# Designing a minibinder for Fic

The target is the bacterial cell filamentation protein Fic.

Target sequence: MHEQFEAIHPFLDGNGRLGRLLITLFLIERGRLPQPLLYLSSYIEAHRQDYYDLLQRVRTLGDWMSWLRFFITGVTEIALEAVGQAGRLMDLREQFRARLRDKAKALALLDELFLNPYMSVSRAEHLLKVSNPTARQAVMLLQRRGMLEEIIERTWGKLYLAKPIMETIEFKGKDN

Starting minibinder: SLLGNMRNIESARNEFESMLRAGREFVRGSLERAASVAEVARDVLIKNRGLLTPEQKEAVEKLESALERLEAVIAQ

Backbone model:
Amino acid sequence: MHEQFEAIHPFLDGNGRLGRLLITLFLIERGRLPQPLLYLSSYIEAHRQDYYDLLQRVRTLGDWMSWLRFFITGVTEIALEAVGQAGRLMDLREQFRARLRDKAKALALLDELFLNPYMSVSRAEHLLKVSNPTARQAVMLLQRRGMLEEIIERTWGKLYLAKPIMETIEFKGKDN
Amino acid sequence: SLLGNMRNIESARNEFESMLRAGREFVRGSLERAASVAEVARDVLIKNRGLLTPEQKEAVEKLESALERLEAVIAQ
Repeated sequence: MHEQFEAIHPFLDGNGRLGRLLITLFLIERGRLPQPLLYLSSYIEAHRQDYYDLLQRVRTLGDWMSWLRFFITGVTEIALEAVGQAGRLMDLREQFRARLRDKAKALALLDELFLNPYMSVSRAEHLLKVSNPTARQAVMLLQRRGMLEEIIERTWGKLYLAKPIMETIEFKGKDN
Repeated sequence: SLLGNMRNIESARNEFESMLRAGREFVRGSLERAASVAEVARDVLIKNRGLLTPEQKEAVEKLESALERLEAVIAQ
């Protein structure tokens, strides 16, 4: 954003707060938001009529305050939704960790599943720095506890997936 | 057929590696995205503190708490 951008936004105040919000709104209308704020575009689309009404009030009445409150509400809602989903993942992690309290190797694999939900015995060997049978025992324990499920079997190995983790990511806001 | 079998083996290995890579984008990416959204939102809300409703002020505290939890998990 160069001096020309600031010259075309006559409502910028001395603290720069409105200027940053205008830049954000301009980028939303252009579809050029950074990934963290892409959810705001969805919020605006869901509240399209309010968005257009508030833009018109800015143009006809200079009512920037109502627009700013709309923006703050949208930012609040998308952020709370995002951390809510992540919170459900972290709550699941604590639940699973409690069920593995005495199983140090399985616990270490579980913590890795909350960064990458795929696992193989070979990957477990590398992560734990143990023998194949020891790694297999840890993977099989997680499978018995319902934390891993075999999804692919090949002659060179098996691939496991933490389905409860993936379901928490993919099916937000849905019961069961 | 030998060529068909060799293509199937290579395709299956590529699928395995692709799923491992995609898994990282699903879970780790989701946590990192939530942290980024929370951080940006917190900054926006704090800079507009005088305009916040009581619920939005409470949201700032929820976002700060969530950021602390998220950073602990991501740093592992």

Every structure and binding outcome here is a computer prediction, not a measurement.

## The binder's first and second helices

In what direction, if any, would F to Y at position 16 and A to W at position 38 move predicted binding?

Result: Sharply downward, with no reliable bound arrangement. In the starting design, F16 in the first helix rests against target W156 and L159, while A38 in the second only grazes target V83. Tyrosine adds a polar hydroxyl and tryptophan adds a great deal of bulk, so either could be responsible. The start remains the working design.

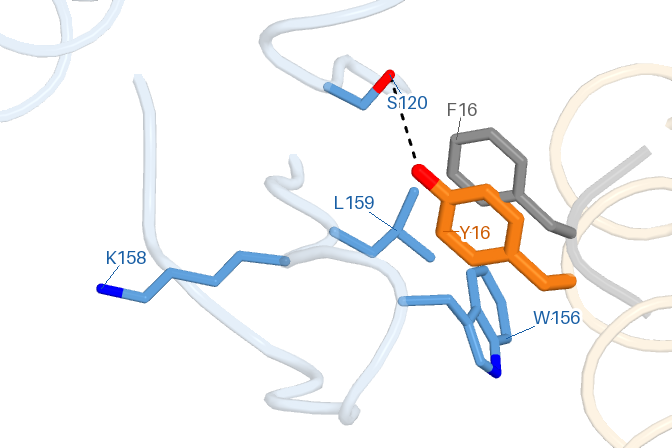
F to Y at position 16 near target S120, W156, K158 and L159, with the old side chain gray, the new one orange and target residues blue. In every panel, a dashed line is a polar contact in that particular model; a bond that most other predictions lack is treated as absent in the text.

What's the predicted binding verdict on R to K at position 7?

Result: Indifferent, with no real change. Neither residue makes lasting contact with the target from this spot in the first helix, and the positive charge is preserved. R7 stays.

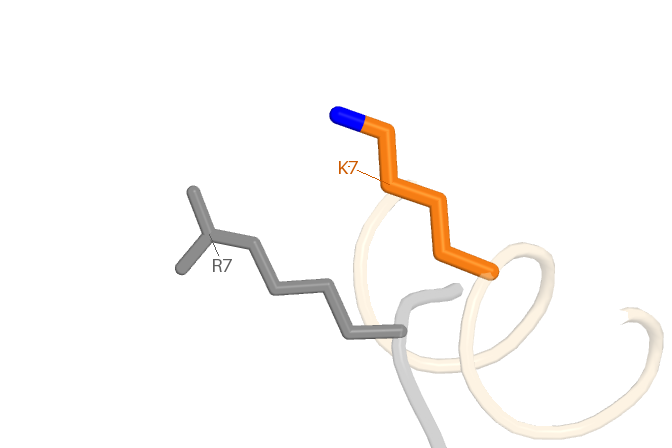
R to K at position 7, with no target residue close enough to draw.

## Around the loop into the second helix

Does the design with R to E at position 28 gain or lose affinity?

Result: Neither; predicted affinity is essentially unchanged. Both residues form a backbone-to-backbone hydrogen bond with target L115, which may be why reversing the side chain's charge matters so little. Binder F26 picks up a contact with target E170, to no clear benefit. The change is not kept.

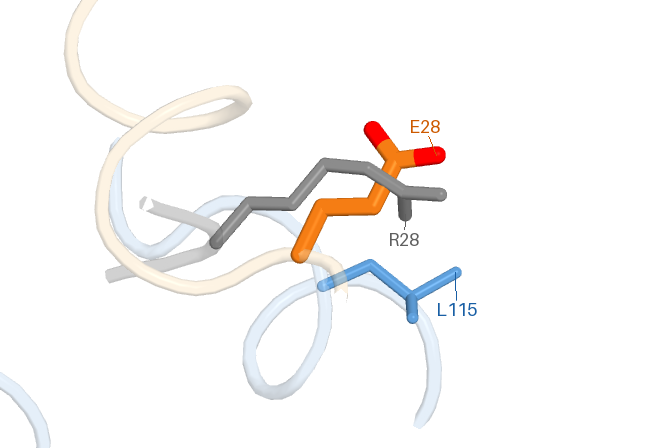
R to E at position 28 beside target L115.

Should S to F at position 30 go into an affinity-maturation round?

Result: Yes; it is predicted to boost binding. Serine, early in the second helix, has no stable partner, whereas phenylalanine lies against target Q85, A86, L89 and I169. Covering this largely hydrophobic patch probably outweighs the accompanying loss of binder R28's backbone hydrogen bond to target L115. F30 joins the working design.

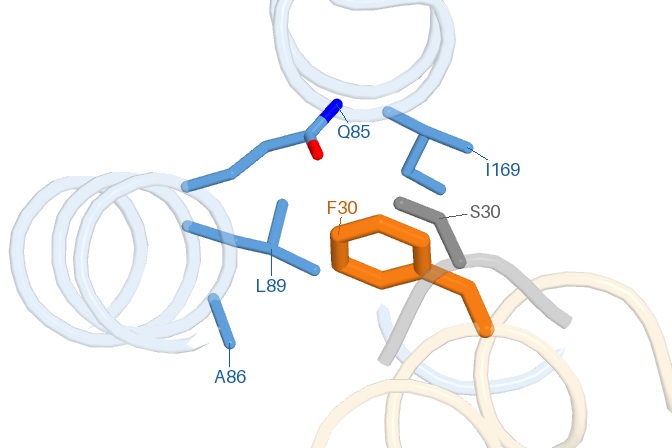
S to F at position 30 among target Q85, A86, L89 and I169.

Do E to A at position 15 and F to D at position 30 disrupt association with the target?

Result: Yes, severely in the prediction, which finds no convincing complex. Alanine cannot make the salt bridge from binder E15 to target R154, and aspartate puts a charge where F30 covers hydrophobic surface. Both are plausible causes, and this design cannot separate them. Neither is kept.

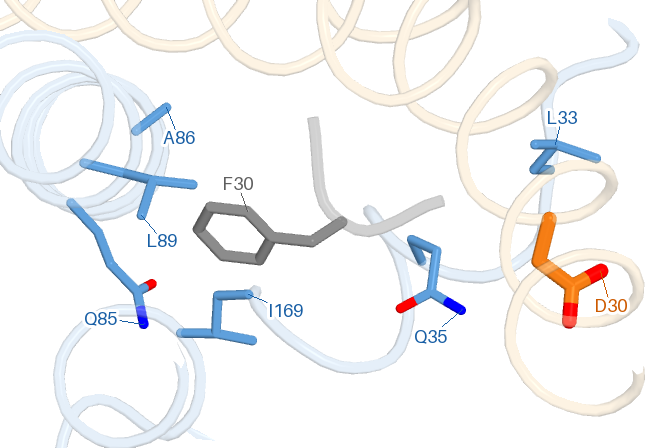
F to D at position 30, overlaid on the earlier pose, near target Q85, A86, L89 and I169.

With R to I at position 24, does predicted binding drop?

Result: Yes, it drops steeply, and no dependable pose emerges. R24 sits in the binder's loop and only brushes target L115 and N116, so its contacts do not explain the loss. Isoleucine branches close to the backbone and might distort the loop, but that is conjecture. R24 stays.

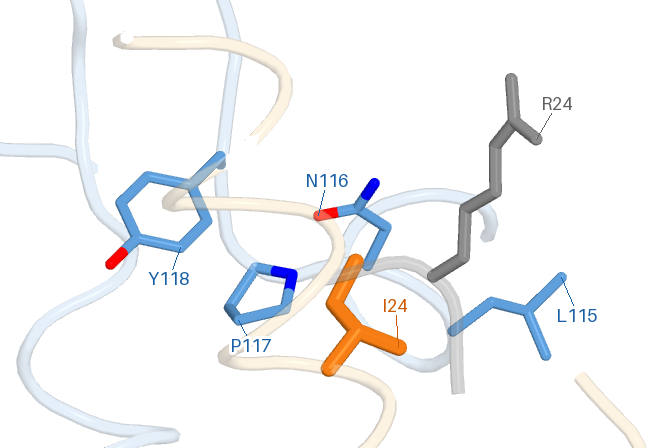
R to I at position 24, overlaid on the earlier pose, near target L115, N116, P117 and Y118.

Which way, if any, would I to V at position 9 and L to Q at position 51 move predicted binding?

Result: Far downward, leaving the binder without a trustworthy placement. I9 in the first helix merely skims target W156. L51, at the far end of the second, nestles among target M65, L68 and I72 and hydrogen-bonds to R69 through the backbone. A polar glutamine in that greasy site is the likelier culprit, though it is not tested alone. Both changes are dropped.

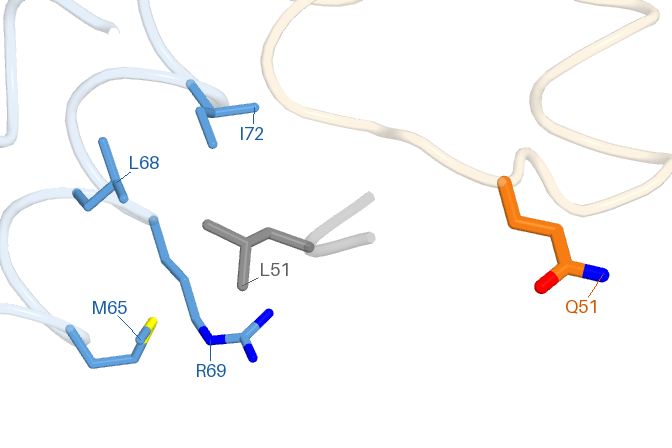
L to Q at position 51, overlaid on the earlier pose, near target M65, L68, R69 and I72.

What's the verdict on E to G at position 25 together with F to M at position 26?

Result: Favorable, with stronger predicted binding. In the loop, E25 has no consistent contact, while G25 lightly touches target L115. At the start of the second helix, F26 meets target M166 and I169, whereas M26 meets P117 and M166. Glycine may ease the turn, and flexible methionine may fit this nonpolar surface better, but the credit belongs to the pair. Both enter the working design.

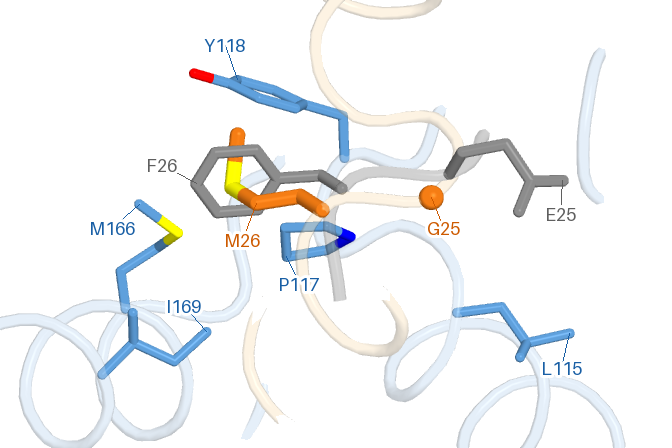
F to M at position 26 and E to G at position 25, near target L115, P117, M166 and I169.

Does a design with R to W at position 24 and L to R at position 70 gain or lose affinity?

Result: It is predicted to lose affinity. Tryptophan makes fuller contact with target L115 and N116 than arginine does, and position 70 in the third helix still reaches target M90. The contacts therefore offer no clear explanation. A charge beside that methionine could be costly, as could losing arginine from the loop. Neither change is carried forward.

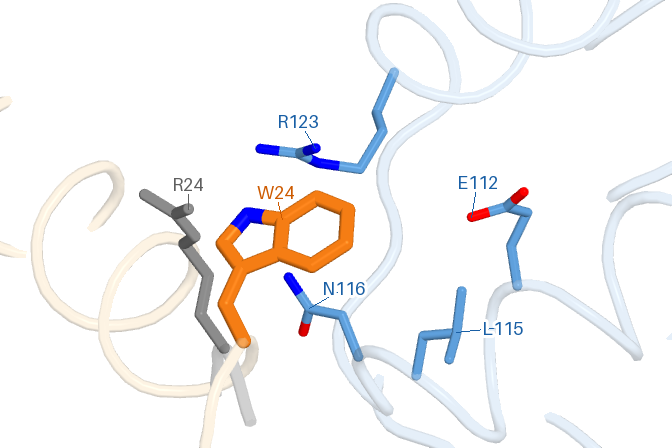
R to W at position 24 near target E112, L115, N116 and R123.

## The far end of the second helix

Should I to S at position 9 and N to T at position 48 go forward to affinity maturation?

Result: They are optional; predicted binding seems unaffected. Serine skims target W156 as isoleucine does, and threonine takes over asparagine's contact with target I72. Binder V44 also settles against target V75. Tolerance of serine at position 9 adds to the suspicion that Q51 caused the earlier loss. The working design stays as it is.

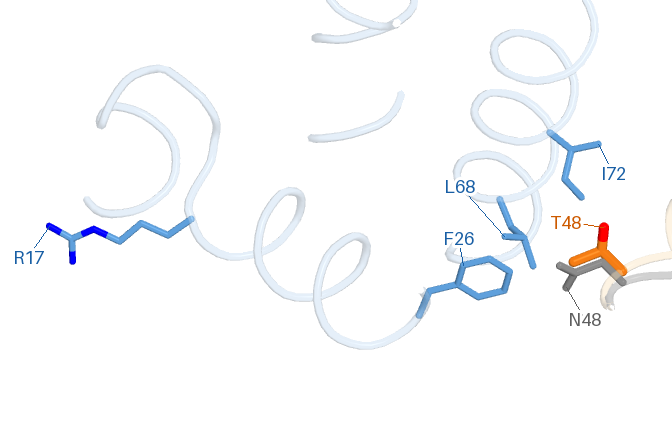
N to T at position 48 near target R17, F26, L68 and I72.

Does V to I at position 44 disrupt the association?

Result: No, the modelled association is unaffected. Valine sits at the fringe of target F71 and V75, while the larger isoleucine presses against both and reaches L37. The added hydrophobic contact brings no clear gain, so V44 stays.

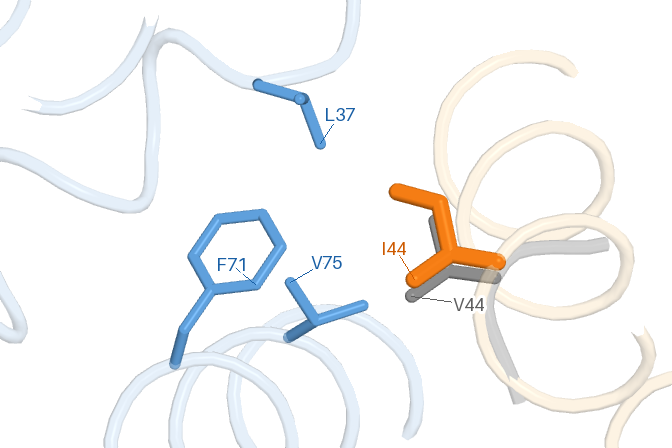
V to I at position 44 beside target L37, F71 and V75.

## The first helix against the target's strands

With M to R at position 19, does binding drop?

Result: No, predicted binding holds steady. Both residues lie against target Y118, I152 and L159, and binder V44 again closes on target V75. Arginine's long hydrocarbon stem can probably stand in for methionine while its charge stays exposed. M19 is retained.

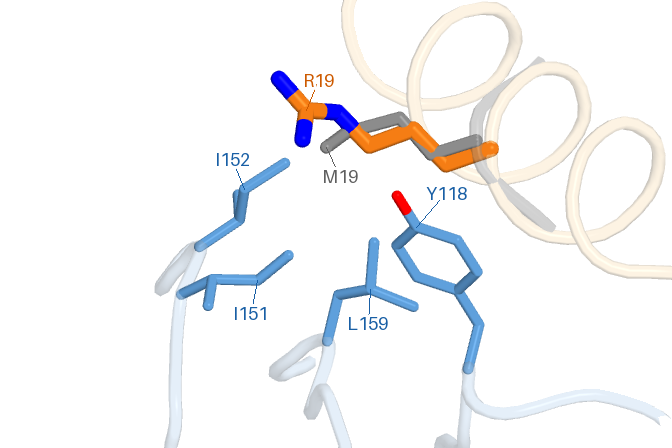
M to R at position 19 near target Y118, I151, I152 and L159.

In what direction, if any, would F to M at position 16 move predicted binding?

Result: Neither way; it stays about level. In the working design, F16 touches target I152, W156, G157, K158 and L159. Methionine keeps all but G157, and the contact between binder V44 and target V75 recurs. A large nonpolar side chain appears sufficient here, even without a ring. F16 stays.

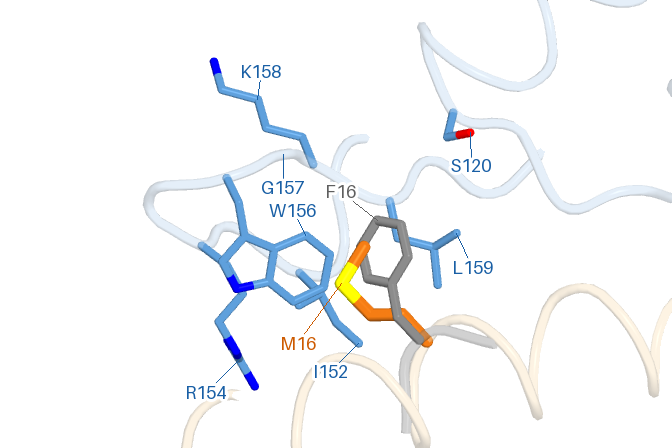
F to M at position 16 near target I152, W156, G157, K158 and L159.

What's the predicted verdict on R to N at position 13 with F to W at position 16?

Result: Indifferent, with binding much the same. Asparagine keeps arginine's contact with target W156. Tryptophan trades target I152 for S120 while holding the rest of the site, and binder V44 once more meets target V75. Position 16 seems to have room for a larger ring, which casts suspicion on W38 in the first design, although tyrosine's hydroxyl is not ruled out. Neither change is adopted.

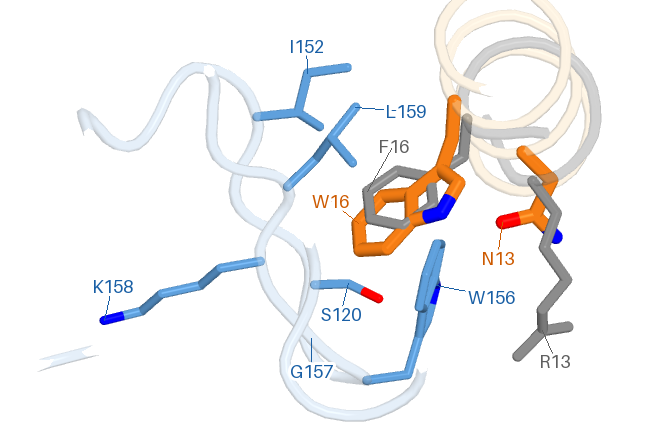
F to W at position 16 and R to N at position 13, near target S120, I152, W156 and L159.

## The second and third helices

Does the design with A to L at position 38 and L to F at position 51 gain or lose affinity?

Result: It loses a great deal of predicted affinity, and the binder shifts on the target. A38 lies just within reach of target A79 and V83, and L51 occupies the site around M65, L68 and I72, but neither replacement keeps a stable contact. Binder M19, K62 and L63 also lose touch with target Y118, L80 and A79, respectively. Either larger side chain may be too bulky for its place. Both are discarded.

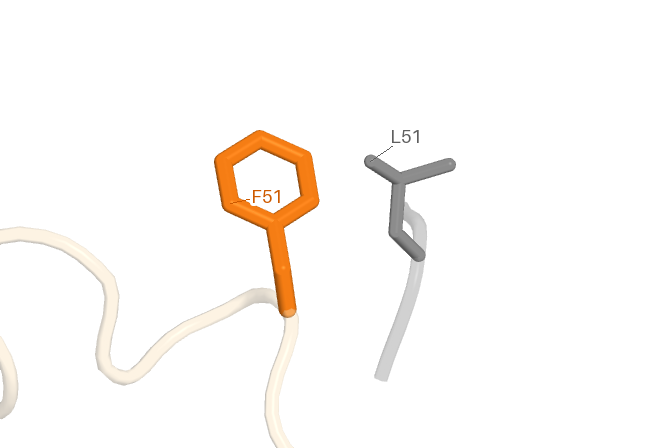
L to F at position 51, with the old binder overlaid on the new pose and no target residue close enough to draw.

Should V to L at position 27 and A to I at position 66 go into an affinity-maturation round?

Result: No; they are predicted to undermine binding severely. In the second helix, V27 contacts target F114, and leucine extends this to L115, P117, I165 and I169. In the third, isoleucine meets target V83 just as alanine does, and binder V44 gains its contact with target V75. These contacts do not account for the loss, though crowding by either larger residue might. Neither change is kept.

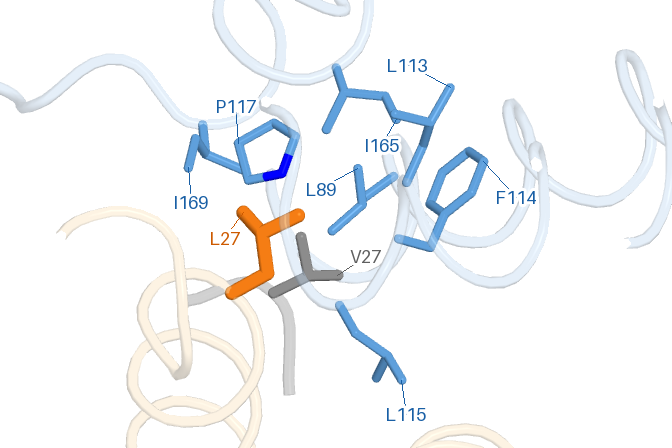
V to L at position 27 near target F114, L115, P117, I165 and I169.

## The whole interface

The best design carries S to F at position 30, E to G at position 25 and F to M at position 26. It has a confidently modelled interface and is predicted to bind far better than the start.

Final sequence: SLLGNMRNIESARNEFESMLRAGRGMVRGFLERAASVAEVARDVLIKNRGLLTPEQKEAVEKLESALERLEAVIAQ

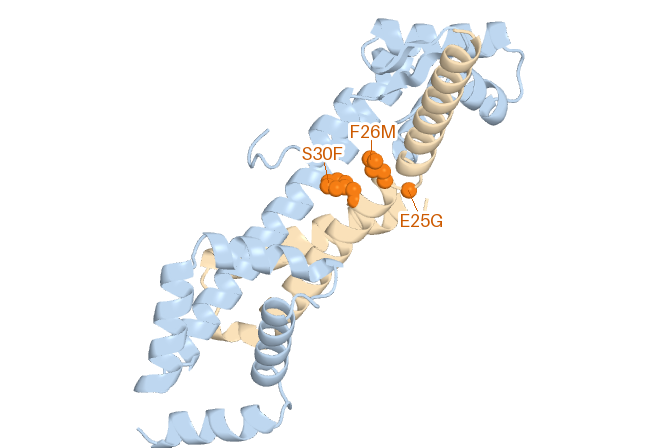
The final complex, with the target pale blue, the binder pale orange and side chains that differ from the start as orange spheres.

What does Fic want from a binder? The predictions favor a broad, mostly hydrophobic interface. Phenylalanine at binder position 30, covering target Q85, A86, L89 and I169, is the only change that helps on its own. G25 and M26 help as a pair, next to target L115, P117 and M166.

In the binder's first helix, position 16 accepts phenylalanine, methionine or tryptophan against target W156 and L159, and position 19 accepts a long methionine or arginine. Along the second, binder L31, A34 and V37 follow the target helix bearing A82 and A86, and L51 sits by target M65, L68 and I72. In the third, binder L63 and A66 meet target V83, while L70 and V73 meet M90. Salt bridges join binder E15 to target R154 and binder R69 to target D91, though neither is tested alone.

The predictions argue against isoleucine in place of binder R24. Less certainly, because these changes come in pairs, they favor keeping E15 and L51, avoiding charge at positions 30 and 70, and avoiding extra bulk at positions 27, 38 and 66. Added contact, as at position 44, does not by itself mean stronger predicted binding.